Designing a minibinder against a bacterial MoaD/ThiS family protein

Our target was a bacterial member of the MoaD/ThiS family, a group of small sulfur carrier proteins. The site lay across several of its strands and neighboring loops, where hydrophobic side chains sat beside exposed backbone.

The target sequence: MKVEVSLYGSLARYLPEGTQGRTVVLDCPDGATVEQVIDQLGIPKPYPTMLLVNGIHADPDTPLNEGDPLALFPPLAGGYNGVPMPKTADCDE

The starting binder, a helical protein of 82 residues: SIEEIEARRIEKKIREIARLLGEKIGLSEKEVRRELRKVAKKKGLRESLILLRKNKLLVRHSEDPDEIKEIYEGFVKINLAQ

Backbone model:
């Protein structure tokens, strides 16, 4: 199964050598999840802060389909994706 | 109504992101608000709030102006292309 992955910000360092731009097409096992694709790219924890499948926010255990566009945005410093807002003065959440 | 409350929360978040981007990388706050309102209109109330909260966290957390710009532009591109 082929998945189109775009890596944003500091995650671009995990693109395969020779990649043009920020997007790579990966061969993944059928039914692979977002987290399995993250692992296949060699991206360490913590997970990226925003995971978008077809432009929709997804969880790491979300299964992918043939040709799905997956976009990954960098993790928060010192935190894991899905962790509540870091301790800051911003209390809107 | 619940919808009115969610719409106000979305607008507040849009303004906060625009302020952050103006302060950190000098983007036009008016232009940022315009683009993020397009995203909110396309995504609907609940999805918009989730995405805007995460975008704000990413923009606030980074201290690299090039990374901040890339995150914002990628966010807008992806969410308007769908």
């Amino acid at each position: 199964m082929k998945v189109e992955v775009s890596l944003y910000g500091s995650l671009a360092r995990y693109l395969p050598e020779g990649t043009q731009g920020r997007t790579v097409v990966l061969d993944c096992p059928d039914g692979a999840t977002v987290e399995q694709v993250i692992d296949q790219l060699g991206i360490p924890k913590p997970y990226p802060t925003m995971l978008l499948v077809n432009g929709i926010h997804a969880d790491p255990d979300t299964p992918l389909n043939e040709g799905d566009p997956l976009a990954l945005f960098p993790p928060l410093a010192g935190g894991y994706n899905g962790v509540p807002m870091p301790k800051t003065a911003d209390c809107d959440e | 109504s619940i919808e009115e409350i969610e719409a106000r929360r979305i607008e507040k978040k849009i303004r906060e992101i625009a302020r952050l981007l103006g302060e950190k990388i000098g983007l036009s706050e008016k232009e940022v608000r315009r683009e993020l309102r397009k995203v909110a209109k396309k995504k609907g109330l609940r999805e918009s709030l989730i995405l805007l909260r995460k975008n704000k966290l990413l923009v606030r957390h980074s201290e690299d102006p090039d990374e901040i710009k890339e995150i914002y532009e990628g966010f807008v591109k992806i969410n308007l292309a769908q």

The binder's third and fourth helices covered target M50, F73 and P74, with polar contacts around the edges. Every structure and binding effect I describe was computed, and none was tested experimentally. Each candidate was made from the running best, initially this starting design.

1. We began with L58I, at a leucine in the binder's third helix that rested against target T49, M50, F73 and P74. From what the model said, the substitution likely had little effect on binding, and it was not kept. Isoleucine retained only target T49, and binder K56 lost its salt bridge to target D92. The contacts did not explain why this cost so little.

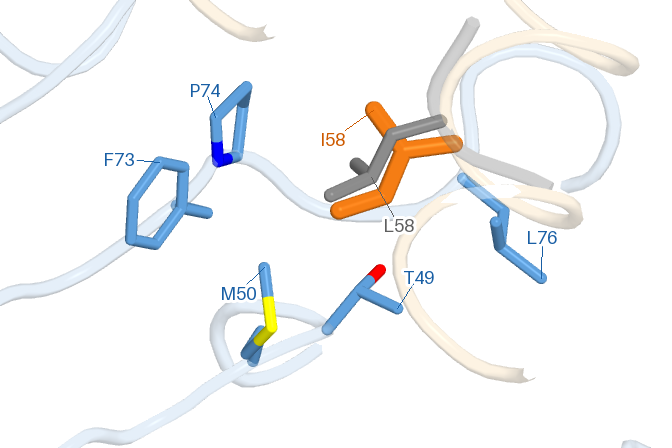
Close-up of L58I, with the old side chain in gray, the new one in orange, and target T49, M50, F73, P74 and L76 in blue. Throughout, dashed lines are the polar contacts of just the one model drawn; the text follows the consensus of the predictions, so the two can differ.

2. Next door, L57F enlarged a binder leucine that leaned on target L76. My guess from the modeling was that it weakened binding greatly, and it was dropped. No reliable bound arrangement emerged, perhaps because the rigid ring could not fit where leucine had.

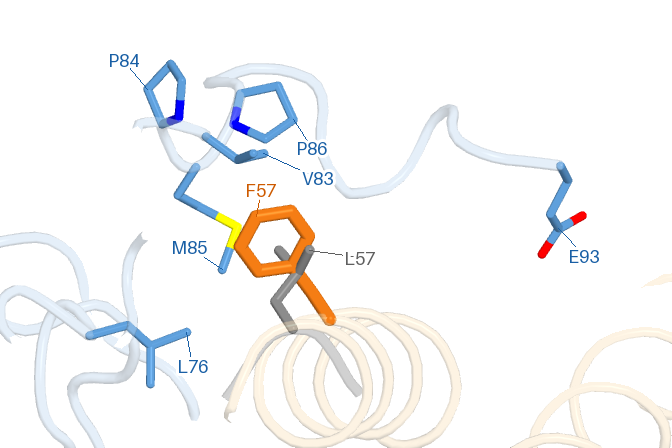
Close-up of L57F with target L76, V83, P84, M85, P86 and E93.

3. This candidate combined E47I and E70D. Binder E47 had hydrogen bonded to the backbone of target H57, while E70 bonded to the backbone of target G9 and formed a salt bridge with target R22. With both substitutions, the modeled association seemed to deteriorate sharply, and the starting design stayed. The binder had no convincing placement. Isoleucine's side chain cannot hydrogen bond, which made it a suspect, but the pair did not isolate it.

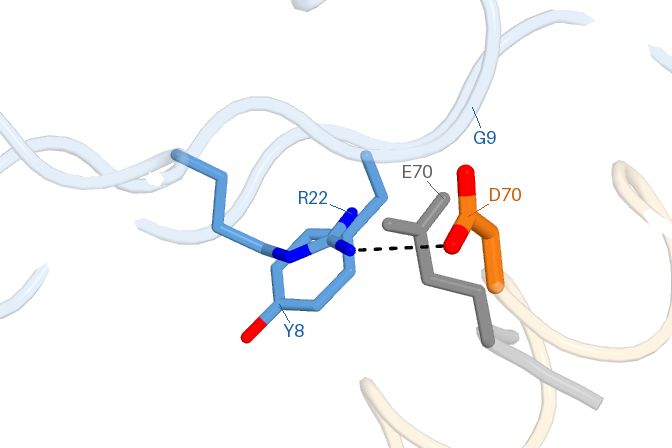
Close-up of E70D with target Y8, G9 and R22.

4. E47Y changed only the glutamate that reached the backbone of target H57. Incorporating it was predicted to reduce affinity severely, so it was set aside. Again the binder's position was uncertain. Tyrosine can hydrogen bond, but its bulky, neutral ring probably could not reproduce the geometry of a carboxylate.

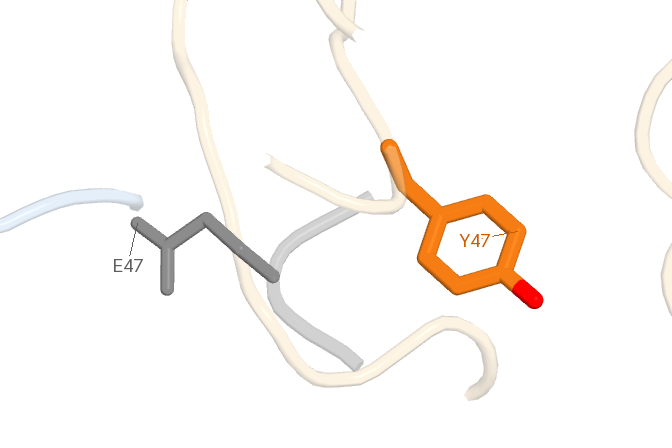
Close-up of E47Y, with the previous binder overlaid on the new pose.

5. Then came E16K with E70D. Binder E16, in the first helix, sat near the similarly charged target D92, and E70 engaged target G9 and R22. With this pair, affinity was expected to increase, and the candidate became the running best. K16 made no lasting contact, while D70 kept both partners. Binder K54 gained packing against target T49, and K56 lost its bridge to target D92. Relief of charge repulsion was a plausible reason, though the two substitutions arrived together.

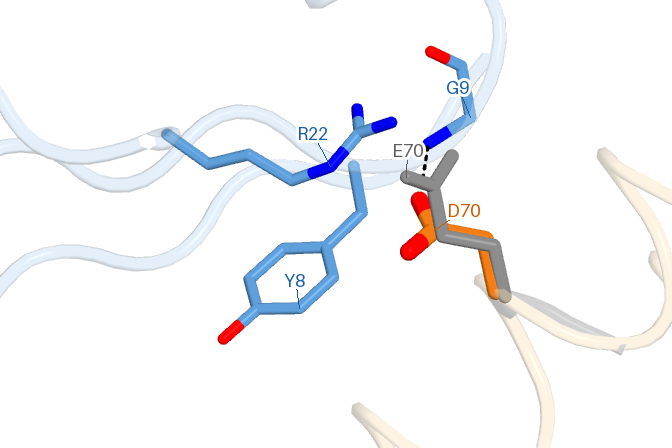
Close-up of E70D beside target Y8, G9 and R22.

6. L57Q and D70E altered the leucine against target L76 and the aspartate holding target G9 and R22. According to the model, they likely diminished binding, and neither was kept. Q57 still met target L76, and E70 kept the salt bridge but lost the backbone bond. Binder K54 also stopped packing against target T49, as did I78 against target L52. Polar glutamine may have been a poorer partner for a leucine, but I could not separate the two effects.

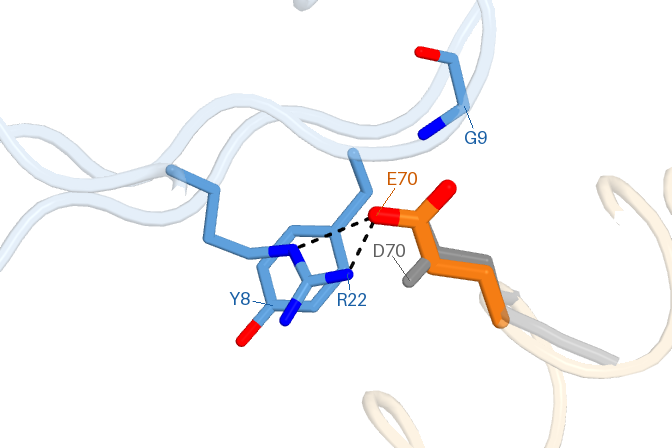
Close-up of D70E with target Y8, G9 and R22.

7. The next pair was K13S and N79Q. Binder K13, in the first helix, by then had no persistent target contact, and N79, in the fourth, only grazed target L52 and G55. My reading of the prediction was that the pair strengthened binding greatly, and it became the running best. S13 found no steady partner, but Q79 hydrogen bonded to the backbone of target G55. Binder F75 gained contact with target F73, while K54 lost its packing against target T49. Glutamine's extra reach offered an explanation, although serine could also have contributed.

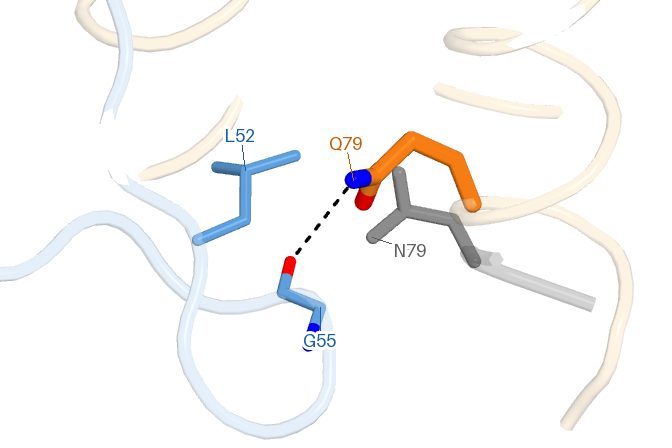
Close-up of N79Q with target L52 and G55.

8. D70Q and F75M both lay in the fourth helix, where the aspartate held target G9 and R22 and the phenylalanine covered target M50 and F73. With these substitutions, the predicted association seemed to deteriorate badly, and the running best stood. The model found no dependable complex. Losing the charge, the aromatic ring or both could have been responsible.

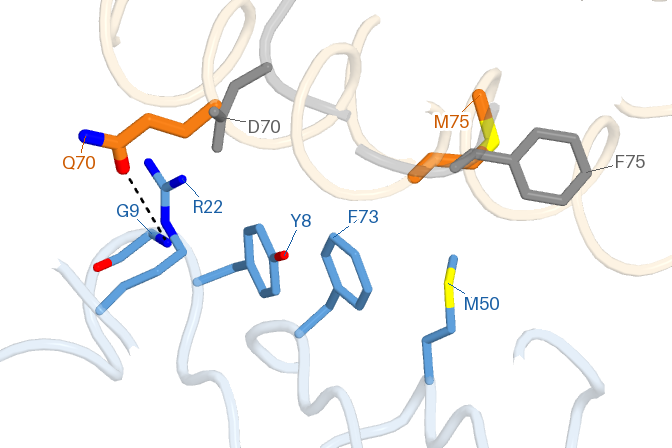
Close-up of D70Q and F75M with target Y8, G9, R22, M50 and F73.

9. F75K alone replaced that ring over target M50 and F73. Incorporating lysine was predicted to reduce affinity greatly, and it was discarded. The binder could not be placed with confidence, probably because a flexible, charged side chain suited this hydrophobic patch poorly.

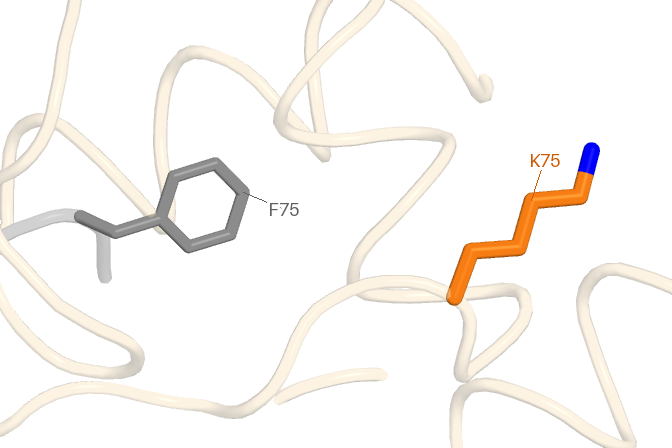
Close-up of F75K, with the previous binder overlaid on the new pose.

10. D70E, now by itself, lengthened the acid facing target G9 and R22. In this event, predicted affinity stayed roughly put, and the running best kept aspartate. Glutamate made both polar contacts and also lay against target R22. Either acid apparently served, which pointed toward E16K for the gain in candidate 5 and L57Q for the loss in candidate 6, although the surrounding sequences differed.

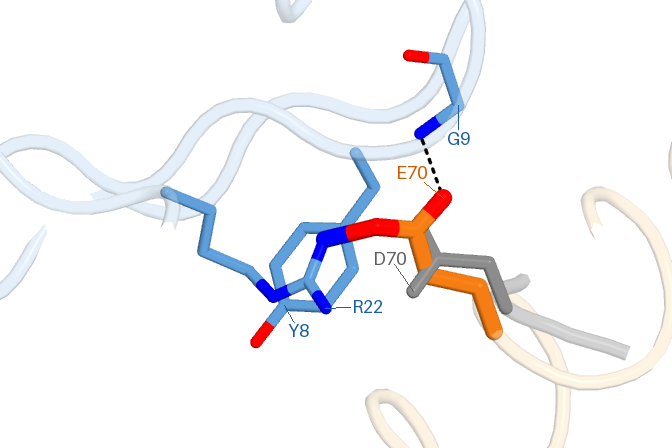
Close-up of D70E beside target Y8, G9 and R22.

11. K54L came with Q82V. Binder K54 had bonded to the backbone of target T49 and rested on target M50, while the terminal Q82 only brushed target N54. From what the model said, the pair likely diminished binding drastically, and it went no further. No trustworthy pose remained. I suspected the loss of lysine's hydrogen bonding tip, without being able to clear the valine.

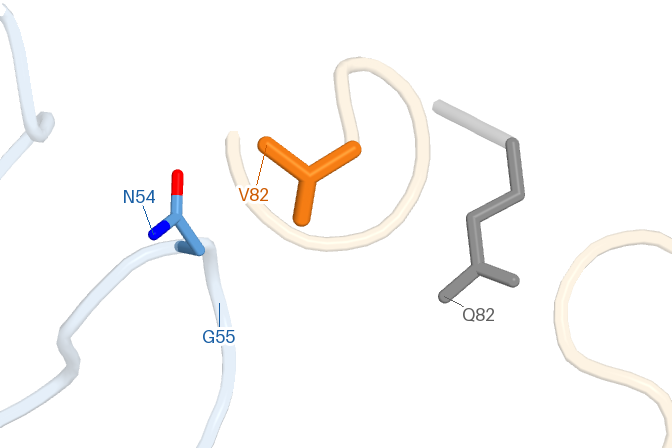
Close-up of Q82V with target N54 and G55, the previous binder overlaid on the new pose.

12. F75S put a small polar residue in place of the ring covering target M50 and F73. My guess from the computation was that it weakened binding greatly, and it was not retained. The binder shifted, with S75 touching only target F73. Binder L58 lost target T49, M50 and F73, while R53 picked up target P86. The ring seemed to have helped seat the neighboring helix too.

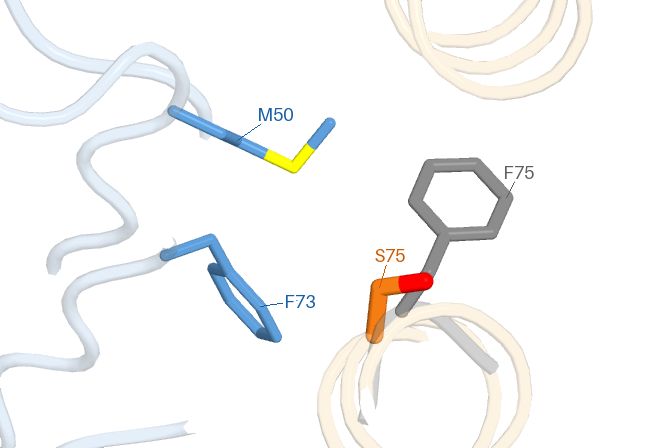
Close-up of F75S with target M50 and F73, the previous binder overlaid on the new pose.

13. In the third helix we had L51F and K54Q. Binder L51 had lightly touched target M50, L52 and H57, and K54 engaged target T49 and M50. With this pair, the computed association seemed much poorer, and both were dropped. F51 found no steady partner, and Q54 kept target M50 without the backbone bond. Binder I71 gained target G9, but E47 lost its backbone bond to target H57, and L58 lost target T49 and F73. Either substitution might have unsettled the helix's fit.

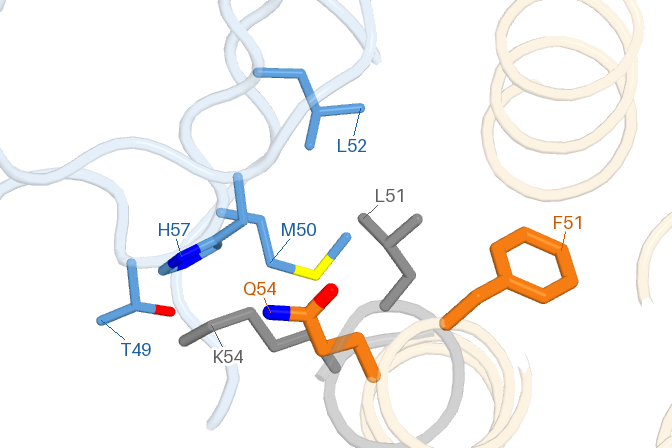
Close-up of K54Q and L51F with target T49, M50, L52 and H57.

14. N55L replaced an asparagine in the third helix that had no regular target contact. Incorporating leucine was predicted to boost affinity, and this became the running best. L55 merely skimmed target M50. It may have extended the hydrophobic surface or stabilized the helix, since leucine favors helices more than asparagine does, but the contact alone explained little.

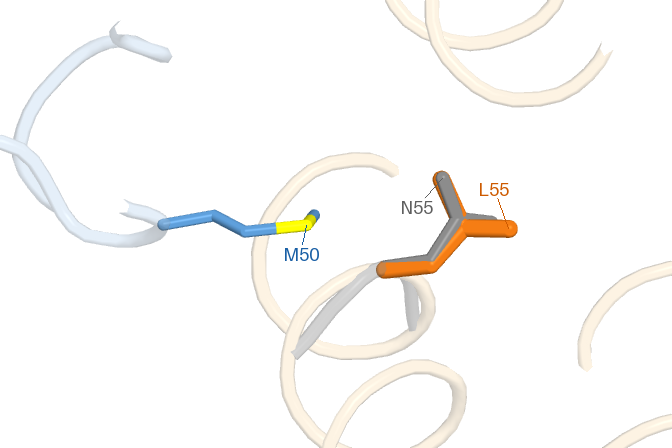
Close-up of N55L with target M50.

15. E67Q and I71F changed the fourth helix. Binder E67 had rested on target G9 and hydrogen bonded to the backbone and side chain of target S10, while I71 met target F73 and P74. Given these substitutions, affinity was expected to decrease, and the running best held. Q67 lost its bonds to target S10, while F71 added target Y8 and G9. Binder D70 lost its bond to target G9, and F75 lost target F73. The extra packing apparently did not repay those losses.

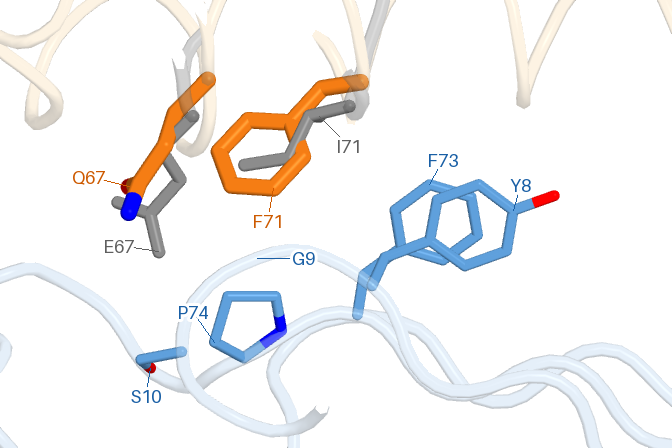
Close-up of I71F and E67Q with target Y8, G9, S10, F73 and P74.

16. L58Y revisited the leucine against target T49, M50, F73 and P74. The model suggested that it likely diminished binding, and it was not kept. Tyrosine hydrogen bonded to the backbone of target M50, F73 and P74, and its packing traded target T49 for L76. However, binder H61 lost target L76, and F75 lost target F73. The larger ring may have made its contacts at its neighbors' expense.

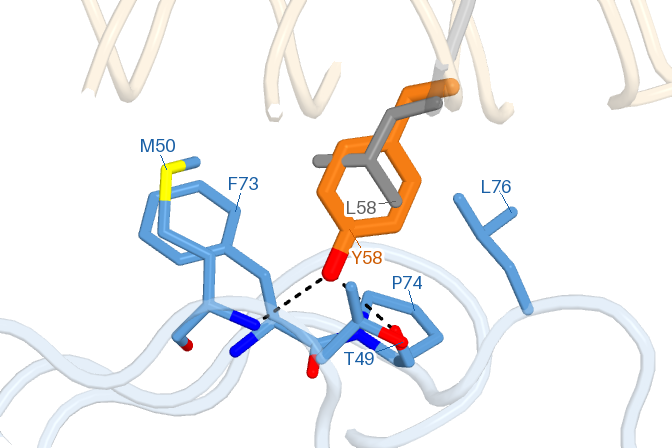
Close-up of L58Y with target T49, M50, F73, P74 and L76, the previous binder overlaid on the new pose.

17. E67P and I78V altered the glutamate at target G9 and S10 and the isoleucine against target Y8, L52 and F73. My guess, following the model, was that they weakened binding severely, and neither advanced. P67 kept only target G9, and V78 only target Y8. Binder I71 lost target F73, while E63 gained target A77. Lost hydrogen bonds, proline's backbone constraints and valine's shorter reach could all have mattered.

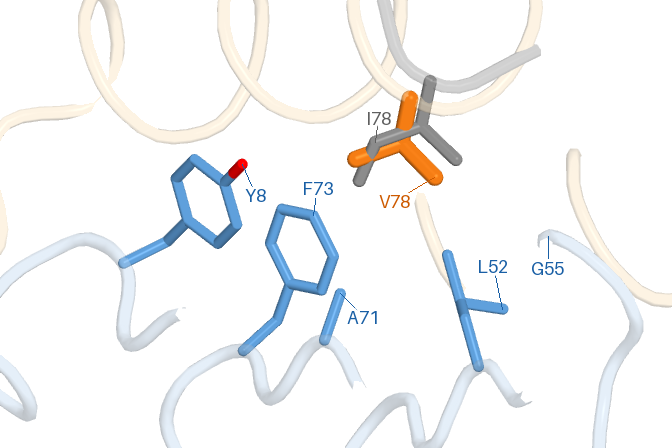
Close-up of I78V with target Y8, L52, G55, A71 and F73.

18. E47I was paired with L58P. Binder E47 had lain against target I56 and H57, hydrogen bonding to the latter, and L58 covered target T49, M50, F73 and P74. With both changed, the modeled association seemed to deteriorate steeply, and the pair was rejected. No credible complex emerged. Isoleucine probably removed a polar anchor, and proline may have distorted the third helix.

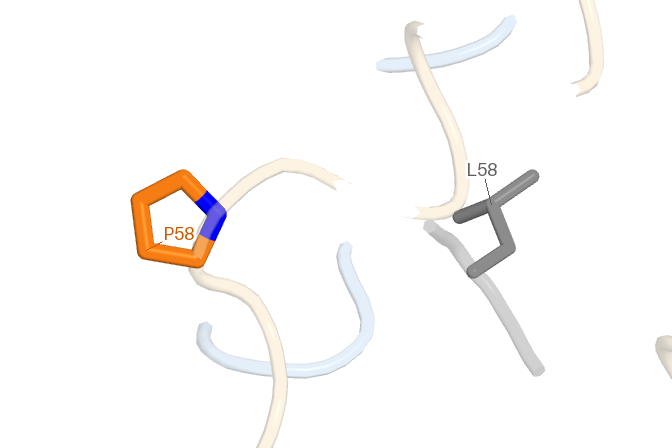
Close-up of L58P, with the previous binder overlaid on the new pose.

The overall best was candidate 14, carrying K13S, E16K, N55L, E70D and N79Q. It was predicted to bind far better than the starting design, and its interface was modeled with confidence.

Its sequence: SIEEIEARRIEKSIRKIARLLGEKIGLSEKEVRRELRKVAKKKGLRESLILLRKLKLLVRHSEDPDEIKDIYEGFVKIQLAQ

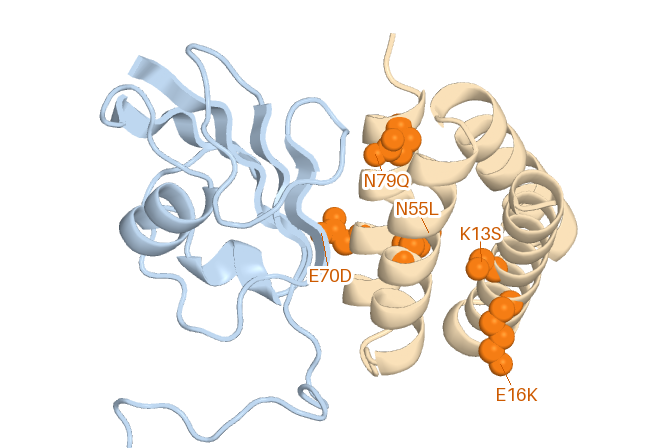
The whole final complex, with the target in pale blue, the binder in pale orange and the side chains that differ from the start as orange spheres.

So what did this target want? At the center, the predictions favored hydrophobic side chains of the appropriate size. Binder F75 covered target M50 and F73, flanked by binder L58, I71 and I78, with L57 and H61 against target L76. Position 58 tolerated isoleucine, and position 55 did better with leucine than with asparagine.

Around that center, the predictions favored polar side chains that reached the target's backbone: binder E47 to target H57, K54 to target T49, E67 to target S10 and Q79 to target G55. Of those, only position 47 was changed alone. Either acid at binder position 70 suited target G9 and R22.

The predictions argued against replacing binder F75 or E47, against the aromatic rings tried at positions 57 and 58 and, less directly, against prolines in the contacting helices or an acid near target D92. They favored new contacts mainly where the hydrophobic center and its surrounding hydrogen bonds stayed intact.